Side-chain changes in a nanobody designed for a replication initiator protein

The starting design was a 118-residue nanobody, modelled with its three CDR loops against a replication initiator A N-terminal domain-containing protein from Lachnospiraceae. None of the structures or binding outcomes here was measured; all came from computation. Residues are numbered sequentially along each chain, without an antibody numbering scheme.

Target sequence: MGLNYFYKHQAEQYSFIRIPKAMMTEDIFSSLSVEAKVLYGMLLDIMSNSQKDRWIDDKNRVFITYPINKIREDLGVSKGKAIECLQELEEIGLISKKHRGQGKPDFIYVKSFMVEPKVATNGF

Starting nanobody: QVKLEESGGGLVQAGGSLRLSCAASGRTFIVYRMGWFRQTPGKERELVAAINRNGDDTHYADSVKGRFTISRDNAKSTVYLQMNSLKPEDTAVYYCAARNYIDGAIYWGPGTQVTVSS

Modelled complex:
Amino acid sequence: MGLNYFYKHQAEQYSFIRIPKAMMTEDIFSSLSVEAKVLYGMLLDIMSNSQKDRWIDDKNRVFITYPINKIREDLGVSKGKAIECLQELEEIGLISKKHRGQGKPDFIYVKSFMVEPKVATNGF
Amino acid sequence: QVKLEESGGGLVQAGGSLRLSCAASGRTFIVYRMGWFRQTPGKERELVAAINRNGDDTHYADSVKGRFTISRDNAKSTVYLQMNSLKPEDTAVYYCAARNYIDGAIYWGPGTQVTVSS
């Protein structure tokens, strides 16, 4: 069993987690850890591709569940680091969490970021 | 979820100066447009000054242009309002405000009283 070169078209056989390019290049995201940026990509993937972990609330908003243990396993990080990454995303405004009580995973609303933030007519 | 805390308010004589500070908690300060609002009893809050996240674009209410200066220090997560040539009509509760550029949410401080005596 050895390393293989890519031959024409073989890269197309992988599935990908997509991280928005702006998160890697724009200074507004410079406070996010690498792990938090990867986590956001994982959240987007669950939103797009998971039937079991994707739900709609009574106001037609999409939310997901992603338990801390699963985040730990998927990212290969400590429980504390997984919690920190969610906090980073929540603090910056990229997710909103709804706590459901003891023993239940939180609901996570994943937010898109604004392409062009607007200054209001009053100057703010 | 930023927490904002104003300081520097107080009593000052007309013609005097005062500097307000607003400390923001957290490491996400760079994502906020910052502003100062003021409110007198029975009136709506009015924008006094605003500053973009990098500090290179400012906006002022006409009533304070030339007298007030907004600035920010991103390393200290702090925004300032230097108020010069104060007038009795500047008397108000002054509020620090932060608008998150990413999701548009607005956060407010508890306010600090500025009183300008004749």
């Amino acid at each position: 069993m050895g390393l293989n070169y890519f031959y024409k078209h073989q890269a197309e056989q992988y599935s990908f987690i997509r991280i928005p390019k702006a998160m890697m290049t724009e200074d507004i995201f410079s406070s996010l850890s690498v792990e938090a940026k990867v986590l956001y990509g994982m959240l987007l993937d669950i939103m797009s591709n998971s039937q079991k972990d994707r739900w709609i609330d009574d106001k037609n908003r999409v939310f997901i569940t992603y338990p801390i243990n699963k985040i730990r396993e998927d990212l290969g990080v400590s429980k504390g680091k997984a919690i920190e990454c969610l906090q980073e995303l929540e603090e910056i405004g990229l997710i909103s969490k709804k706590h459901r009580g003891q023993g239940k995973p939180d609901f996570i609303y994943v937010k898109s970021f604004m392409v062009e933030p607007k200054v209001a007519t009053n100057g703010f | 979820q930023v927490k904002l805390e104003e300081s520097g308010g107080g009593l000052v004589q007309a013609g005097g100066s005062l500097r307000l500070s607003c400390a923001a908690s957290g490491r996400t300060f760079i994502v906020y447009r910052m502003g100062w609002f003021r409110q007198t009893p029975g009136k709506e809050r009015e924008l006094v000054a605003a500053i973009n996240r990098n500090g290179d674009d400012t906006h002022y209410a006409d009533s304070v242009k030339g007298r007030f200066t907004i600035s920010r220090d991103n390393a200290k997560s702090t925004v300032y309002l230097q108020m010069n040539s104060l007038k009795p009509e500047d008397t108000a509760v002054y509020y620090c405000a932060a608008r998150n550029y990413i999701d548009g949410a607005i956060y407010w401080g508890p306010g600090t009283q500025v009183t300008v005596s004749s």

The binder met the target in two areas. On a helical surface, its Val31 and Ile102 lay against the target's Ile28 and Ile92, and its Thr28 rested on Glu91. Nearby, the binder's Arg53 and Asp103 formed salt bridges with Asp27 and Lys111, respectively. The target's C-terminal tail ran across the nanobody, its final Phe124 nestling among the binder's Arg33, Phe37, Leu47, Ala97, Arg99 and Ile106.

The first mutant combined Arg53 to Trp in CDR2 with Tyr101 to Met in CDR3, and was predicted to bind about as well as the start. Trp53 gave up the salt bridge to the target's Asp27 but kept Ile28 and reached Pro117, while Met101 kept Pro117 and let go of Ile28. The binder's Asp103 also lost its salt bridge, and its Arg99 gained a hydrogen bond to the target's Lys118 backbone. Neither substitution was kept.

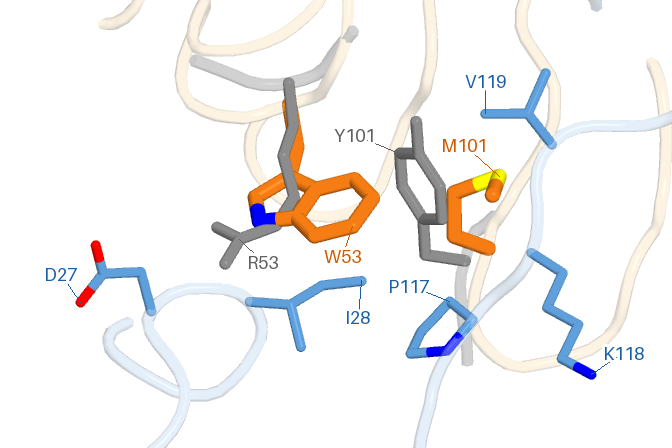
Arg53 to Trp and Tyr101 to Met near the target's Asp27, Ile28 and Pro117, with old side chains gray, new ones orange and target residues blue. Dashes in these pictures mark polar contacts in a single prediction; the text goes by what most predictions agree on, which may be fewer bonds.

With Arg53 to Trp alone, the binder was expected to grip more loosely than the starting design. It had no reliable modelled position on the target. Tryptophan cannot replace arginine's charge pairing with the target's Asp27, and the contrast with the double mutant suggested that Met101 had offset that loss.

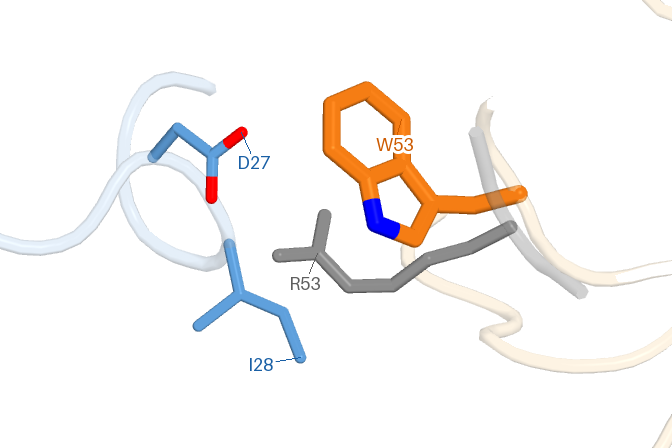
Arg53 to Trp, overlaid on the earlier pose, beside the target's Asp27 and Ile28.

The mutant pairing Arg27 to Gln in CDR1 with Ile102 to Pro in CDR3 was a worse predicted binder than the start. Its placement was uncertain. Arg27 had only grazed the target's Glu88 and Glu91, whereas Ile102 had sat against Ile28, Phe29 and Ile92. Proline could have disturbed that greasy contact or the loop's shape, though either substitution might have been responsible.

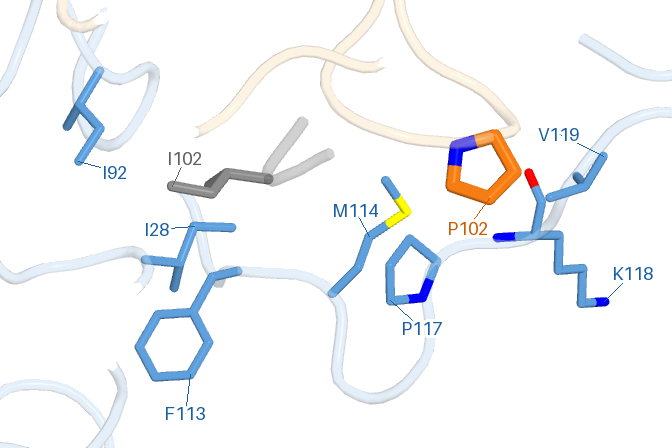
Ile102 to Pro, overlaid on the earlier pose, near the target's Ile28, Ile92 and Phe113.

Swapping Tyr101 to Gln left the nanobody a stronger predicted binder than the start. The tyrosine had touched the target's Ile28 and Pro117. Glutamine kept Pro117, leaned against Lys118 and hydrogen-bonded to its backbone, although the binder's Ile106 slipped off Phe124. A slimmer, flexible side chain may have suited the tail better than a ring. This became the best design so far.

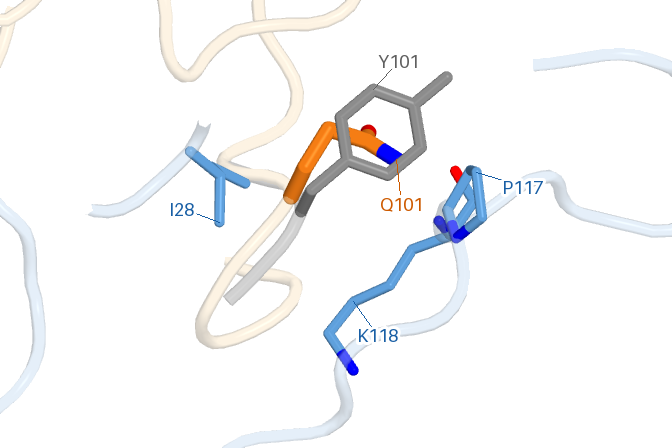
Tyr101 to Gln with the target's Ile28, Pro117 and Lys118.

With Tyr32 to Arg added in CDR1, the modelled hold loosened sharply compared with the Gln101 design. No dependable binding arrangement emerged. Tyr32 had made no consistent contact with the target, so the contacts did not explain the drop. Its ring may have supported the binder's own loops.

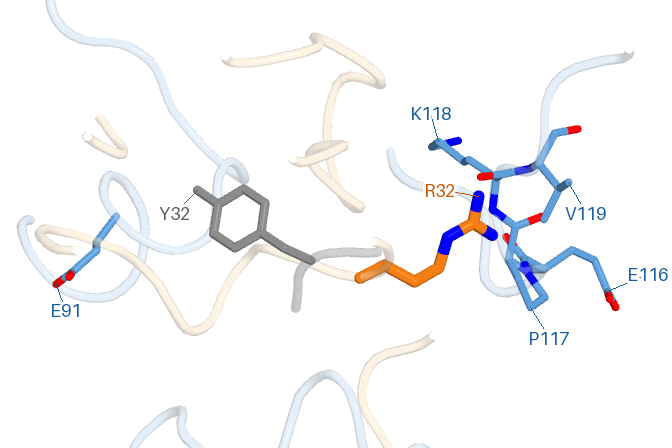
Tyr32 to Arg, overlaid on the earlier pose, near the target's Glu91, Pro117 and Lys118.

Relative to the best design so far, Thr28 to Leu in CDR1 together with Ile102 to Thr made a much poorer predicted binder. The complex could not be modelled with confidence. Thr28 had rested on the target's Glu91, and Ile102 by now reached Leu94 as well as Ile28, Phe29 and Ile92. A smaller, polar threonine seemed ill suited to that hydrophobic patch, but the substitutions were not tested separately.

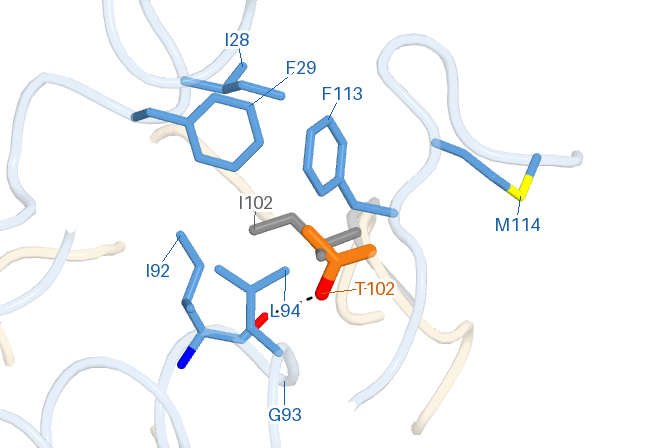
Ile102 to Thr among the target's Ile28, Phe29, Ile92 and Leu94.

Once Thr28 to Phe and, in CDR3, Arg99 to Lys were made, the binder was predicted to grip far more tightly than the best design so far. Where threonine had met only the target's Glu91, the phenyl ring spread across Ser31, Leu32, Glu88, Glu91 and Ile92. Lys99 kept arginine's contact with Phe124 but dropped the one with Lys118. The binder's Gln101 also left Lys118, hydrogen bond included, while its Ile106 returned to Phe124. Burying the ring was a plausible source of the gain, though this mutant could not separate it from the lysine's effect. Both were carried forward alongside Gln101.

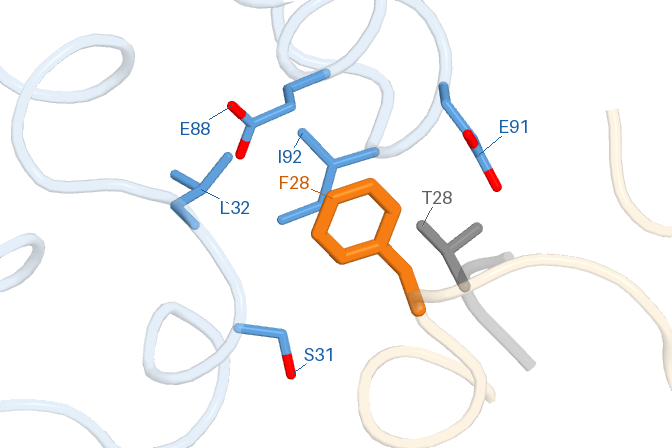
Thr28 to Phe with the target's Ser31, Leu32, Glu88, Glu91 and Ile92.

The mutant with Ile30 to Val in CDR1 and Ile106 to Pro in CDR3 was computed to be a far worse binder than this new best design. It found no convincing position on the target. Ile30 had only brushed the target's Ile28 and Ser31, while Ile106 had helped cradle Phe124. Proline constrains the backbone and might have distorted that cradle, but its effect was not isolated.

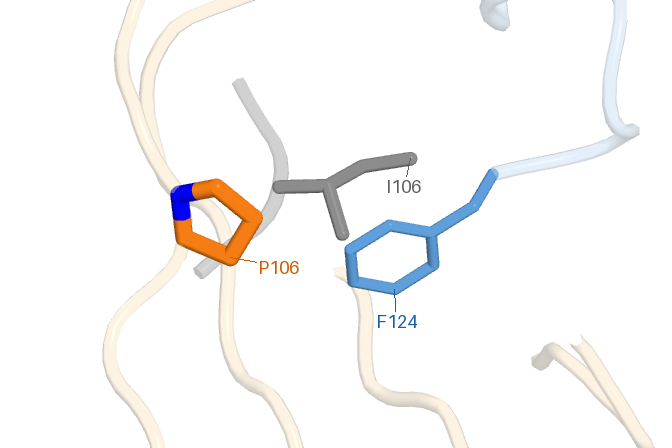
Ile106 to Pro beside the target's Phe124.

Changing Ile102 to Asp left a much weaker predicted binder than the best design so far. Its pose was unresolved. The isoleucine had been surrounded by the target's Ile28, Phe29, Ile92, Leu94 and now Phe113, and a carboxylate would probably have paid heavily to shed water in such an oily setting. This time the loss could be assigned to position 102 alone.

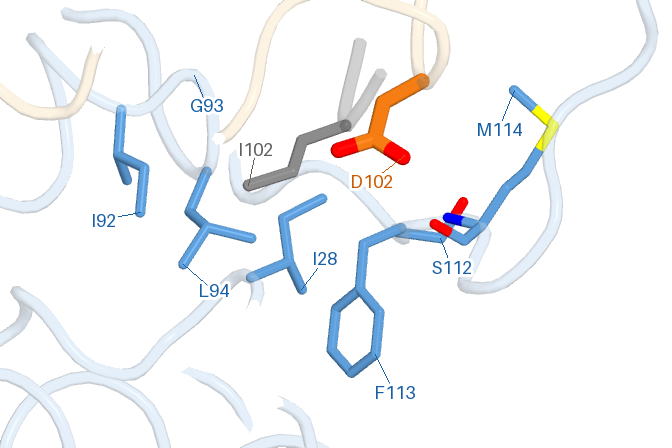
Ile102 to Asp, overlaid on the earlier pose, near the target's Ile28, Ile92, Leu94 and Phe113.

With Ile30 to Ser in place, the predicted hold tightened over that of the best design so far. The contacts offered little explanation: isoleucine had skimmed the target's Ile28 and Ser31, and serine skimmed only Ser31. A small polar residue may simply have been more comfortable at the rim of the interface. Ser30 joined Phe28, Lys99 and Gln101 in the best design so far.

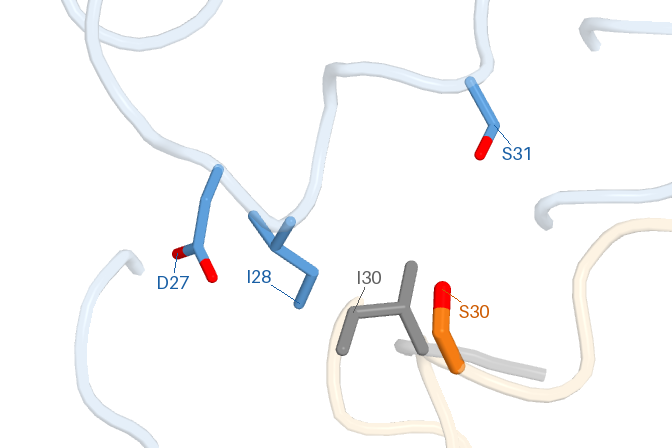
Ile30 to Ser near the target's Asp27, Ile28 and Ser31.

Against that design, Lys99 to Ser made the nanobody a poorer predicted binder. In the Ser30 design, lysine both touched the target's Phe124 and hydrogen-bonded to its backbone. Serine kept the touch without the bond, probably for lack of reach. The binder's Arg33 also left Val119, and its Arg27 lost a salt bridge that it had by then formed with Glu84.

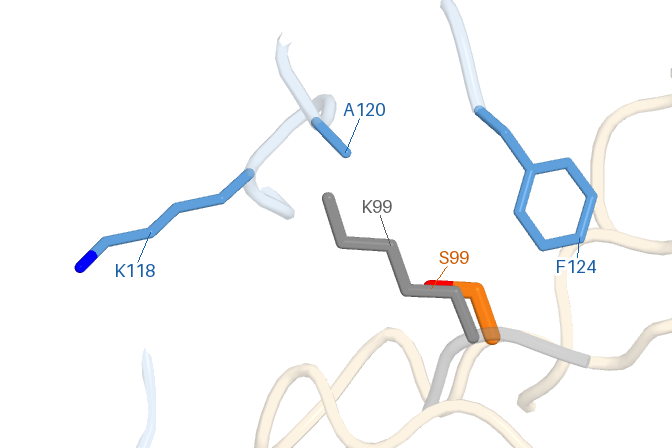
Lys99 to Ser with the target's Lys118, Ala120 and Phe124.

After Phe28 to Gly, the binder was expected to grip far more loosely than the best design so far. With no side chain, glycine kept none of the ring's contacts with the two target helices. The binder's Val31 also came away from Ile92 and its Arg27 from Glu84, suggesting that the ring had steadied the surrounding loop.

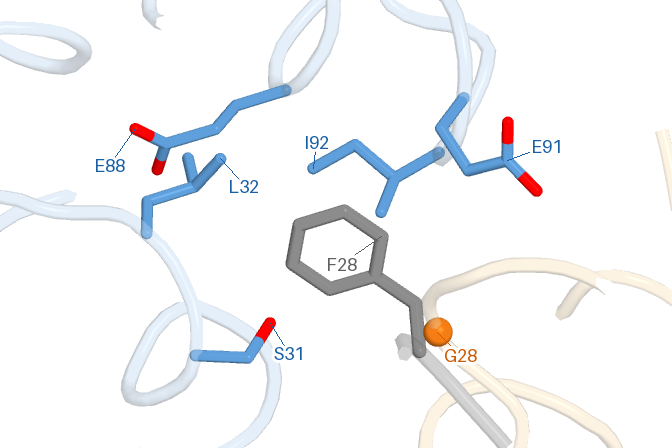
Phe28 to Gly opposite the target's Ser31, Leu32, Glu88, Glu91 and Ile92.

The mutant combining Ser30 to Asn with Ile102 to Ala was a much worse predicted binder than the best design so far. Asn30 lost serine's faint contact with the target's Ser31. Ala102 touched only Gly93, abandoning the hydrophobic cluster, and the binder's Arg27 lost a backbone hydrogen bond to Glu91. The vacated cluster was the likelier cause, although Asn30 may have contributed.

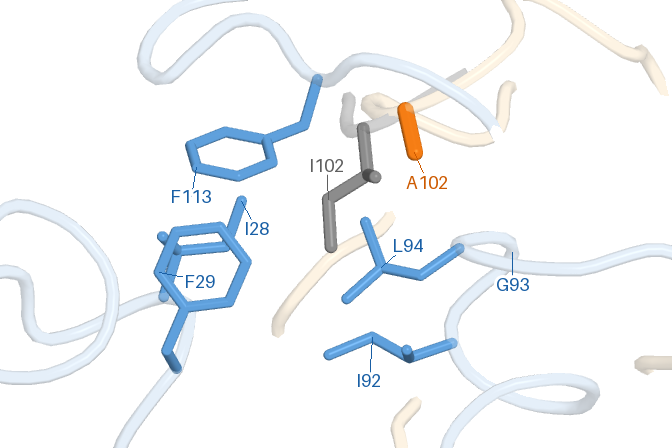
Ile102 to Ala among the target's Ile28, Phe29, Ile92, Gly93, Leu94 and Phe113.

Substituting Phe28 to Leu left the nanobody far weaker in predicted binding than the best design so far. Leucine still reached the target's Ser31 and Ile92 but missed Leu32, Glu88 and Glu91. In CDR3, Ile102 lost the target's Leu94 and Asp103 its salt bridge with Lys111. Hydrophobicity alone was apparently not enough at position 28.

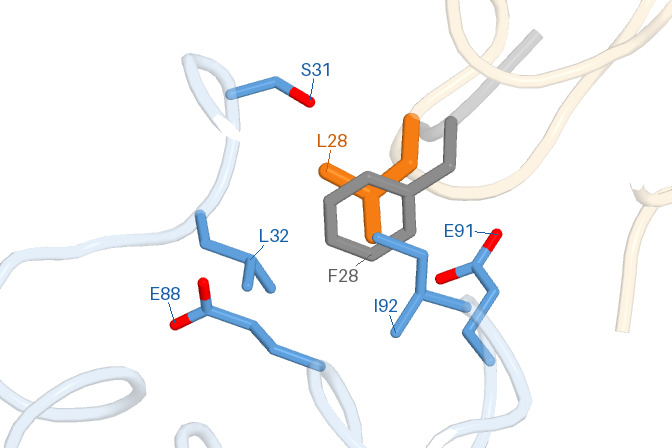
Phe28 to Leu facing the target's Ser31, Leu32, Glu88, Glu91 and Ile92.

With Phe28 to Ile, the computed hold loosened greatly relative to the best design so far. Of the ring's partners on the target, only Ile92 remained, and the binder's Arg27 parted from Glu84. Isoleucine branches close to the backbone and probably could not span the site as the long, flat phenylalanine had.

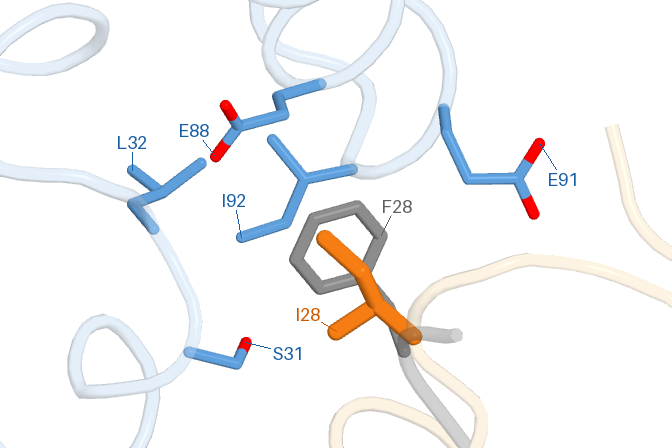
Phe28 to Ile beside the target's Ser31, Leu32, Glu88, Glu91 and Ile92.

Compared with the best design so far, Phe28 to Asn produced a much poorer predicted binder. Asparagine hydrogen-bonded to the target's Ser31 but gave up the ring's packing, and the binder's Arg27 lost both its salt bridge to Glu84 and its backbone hydrogen bond to Glu91. The new polar bond seemed a poor trade for broad surface coverage.

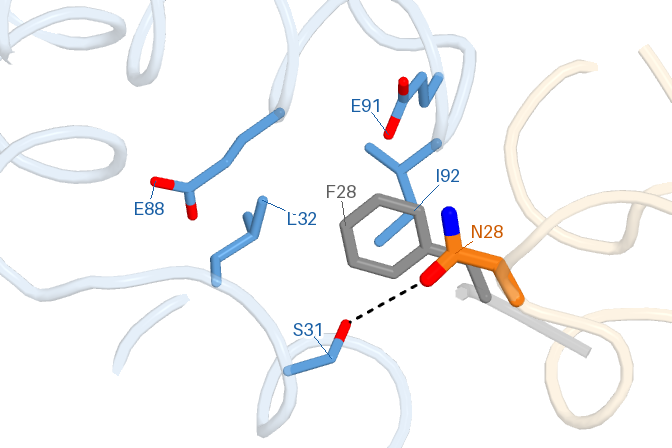
Phe28 to Asn with the target's Ser31, Leu32, Glu88, Glu91 and Ile92.

Once Gln101 to Leu was made, the binder was predicted to grip about as tightly as the best design so far. Both side chains simply lay against the target's Pro117. This suggested that glutamine's amide was dispensable in this background and that a medium-sized side chain sufficed. Gln101 was retained.

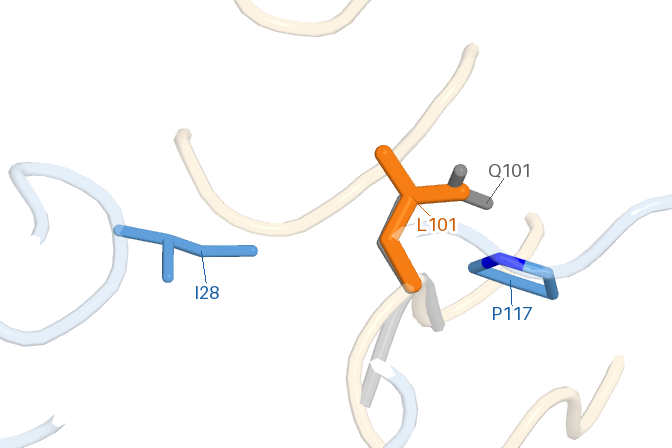
Gln101 to Leu near the target's Ile28 and Pro117.

The best design overall carried Thr28 to Phe, Ile30 to Ser, Arg99 to Lys and Tyr101 to Gln. It was predicted to bind far better than the start, though confidence in its modelled interface was only moderate.

Final nanobody: QVKLEESGGGLVQAGGSLRLSCAASGRFFSVYRMGWFRQTPGKERELVAAINRNGDDTHYADSVKGRFTISRDNAKSTVYLQMNSLKPEDTAVYYCAAKNQIDGAIYWGPGTQVTVSS

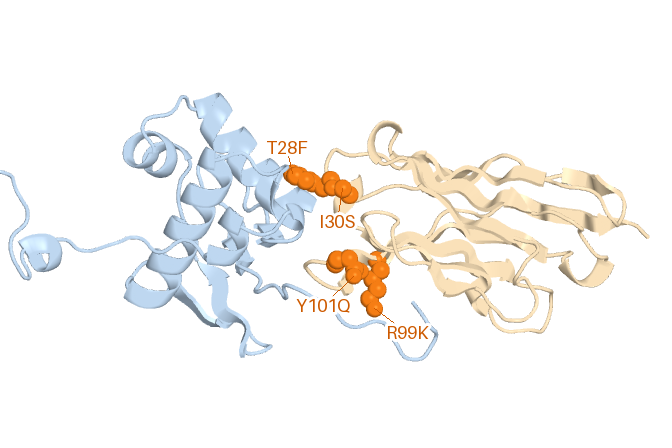
The final complex, with the target pale blue, the binder pale orange and side chains that differ from the start shown as orange spheres.

For this target, the predictions favored two hydrophobic anchors on the binder. One was phenylalanine at position 28, spanning the target's Ser31, Leu32, Glu88, Glu91 and Ile92, where glycine, leucine, isoleucine and asparagine all fell far short. The other was isoleucine at 102, set into the target's Ile28, Phe29, Ile92, Leu94 and Phe113. Aspartate there was very costly, and every double mutant that changed it also lost ground.

Around those anchors, the predictions favored arginine at binder position 53 facing the target's Asp27, lysine over serine at 99 beside Phe124, a medium-sized side chain at 101 against Pro117, and serine over isoleucine at 30. The final model also kept the binder's cradle for Phe124 and the salt bridges made by Arg27 and Asp103. The changes to avoid were shrinking or polarizing the anchors, putting arginine in place of Tyr32 and, less certainly, introducing proline at 102 or 106.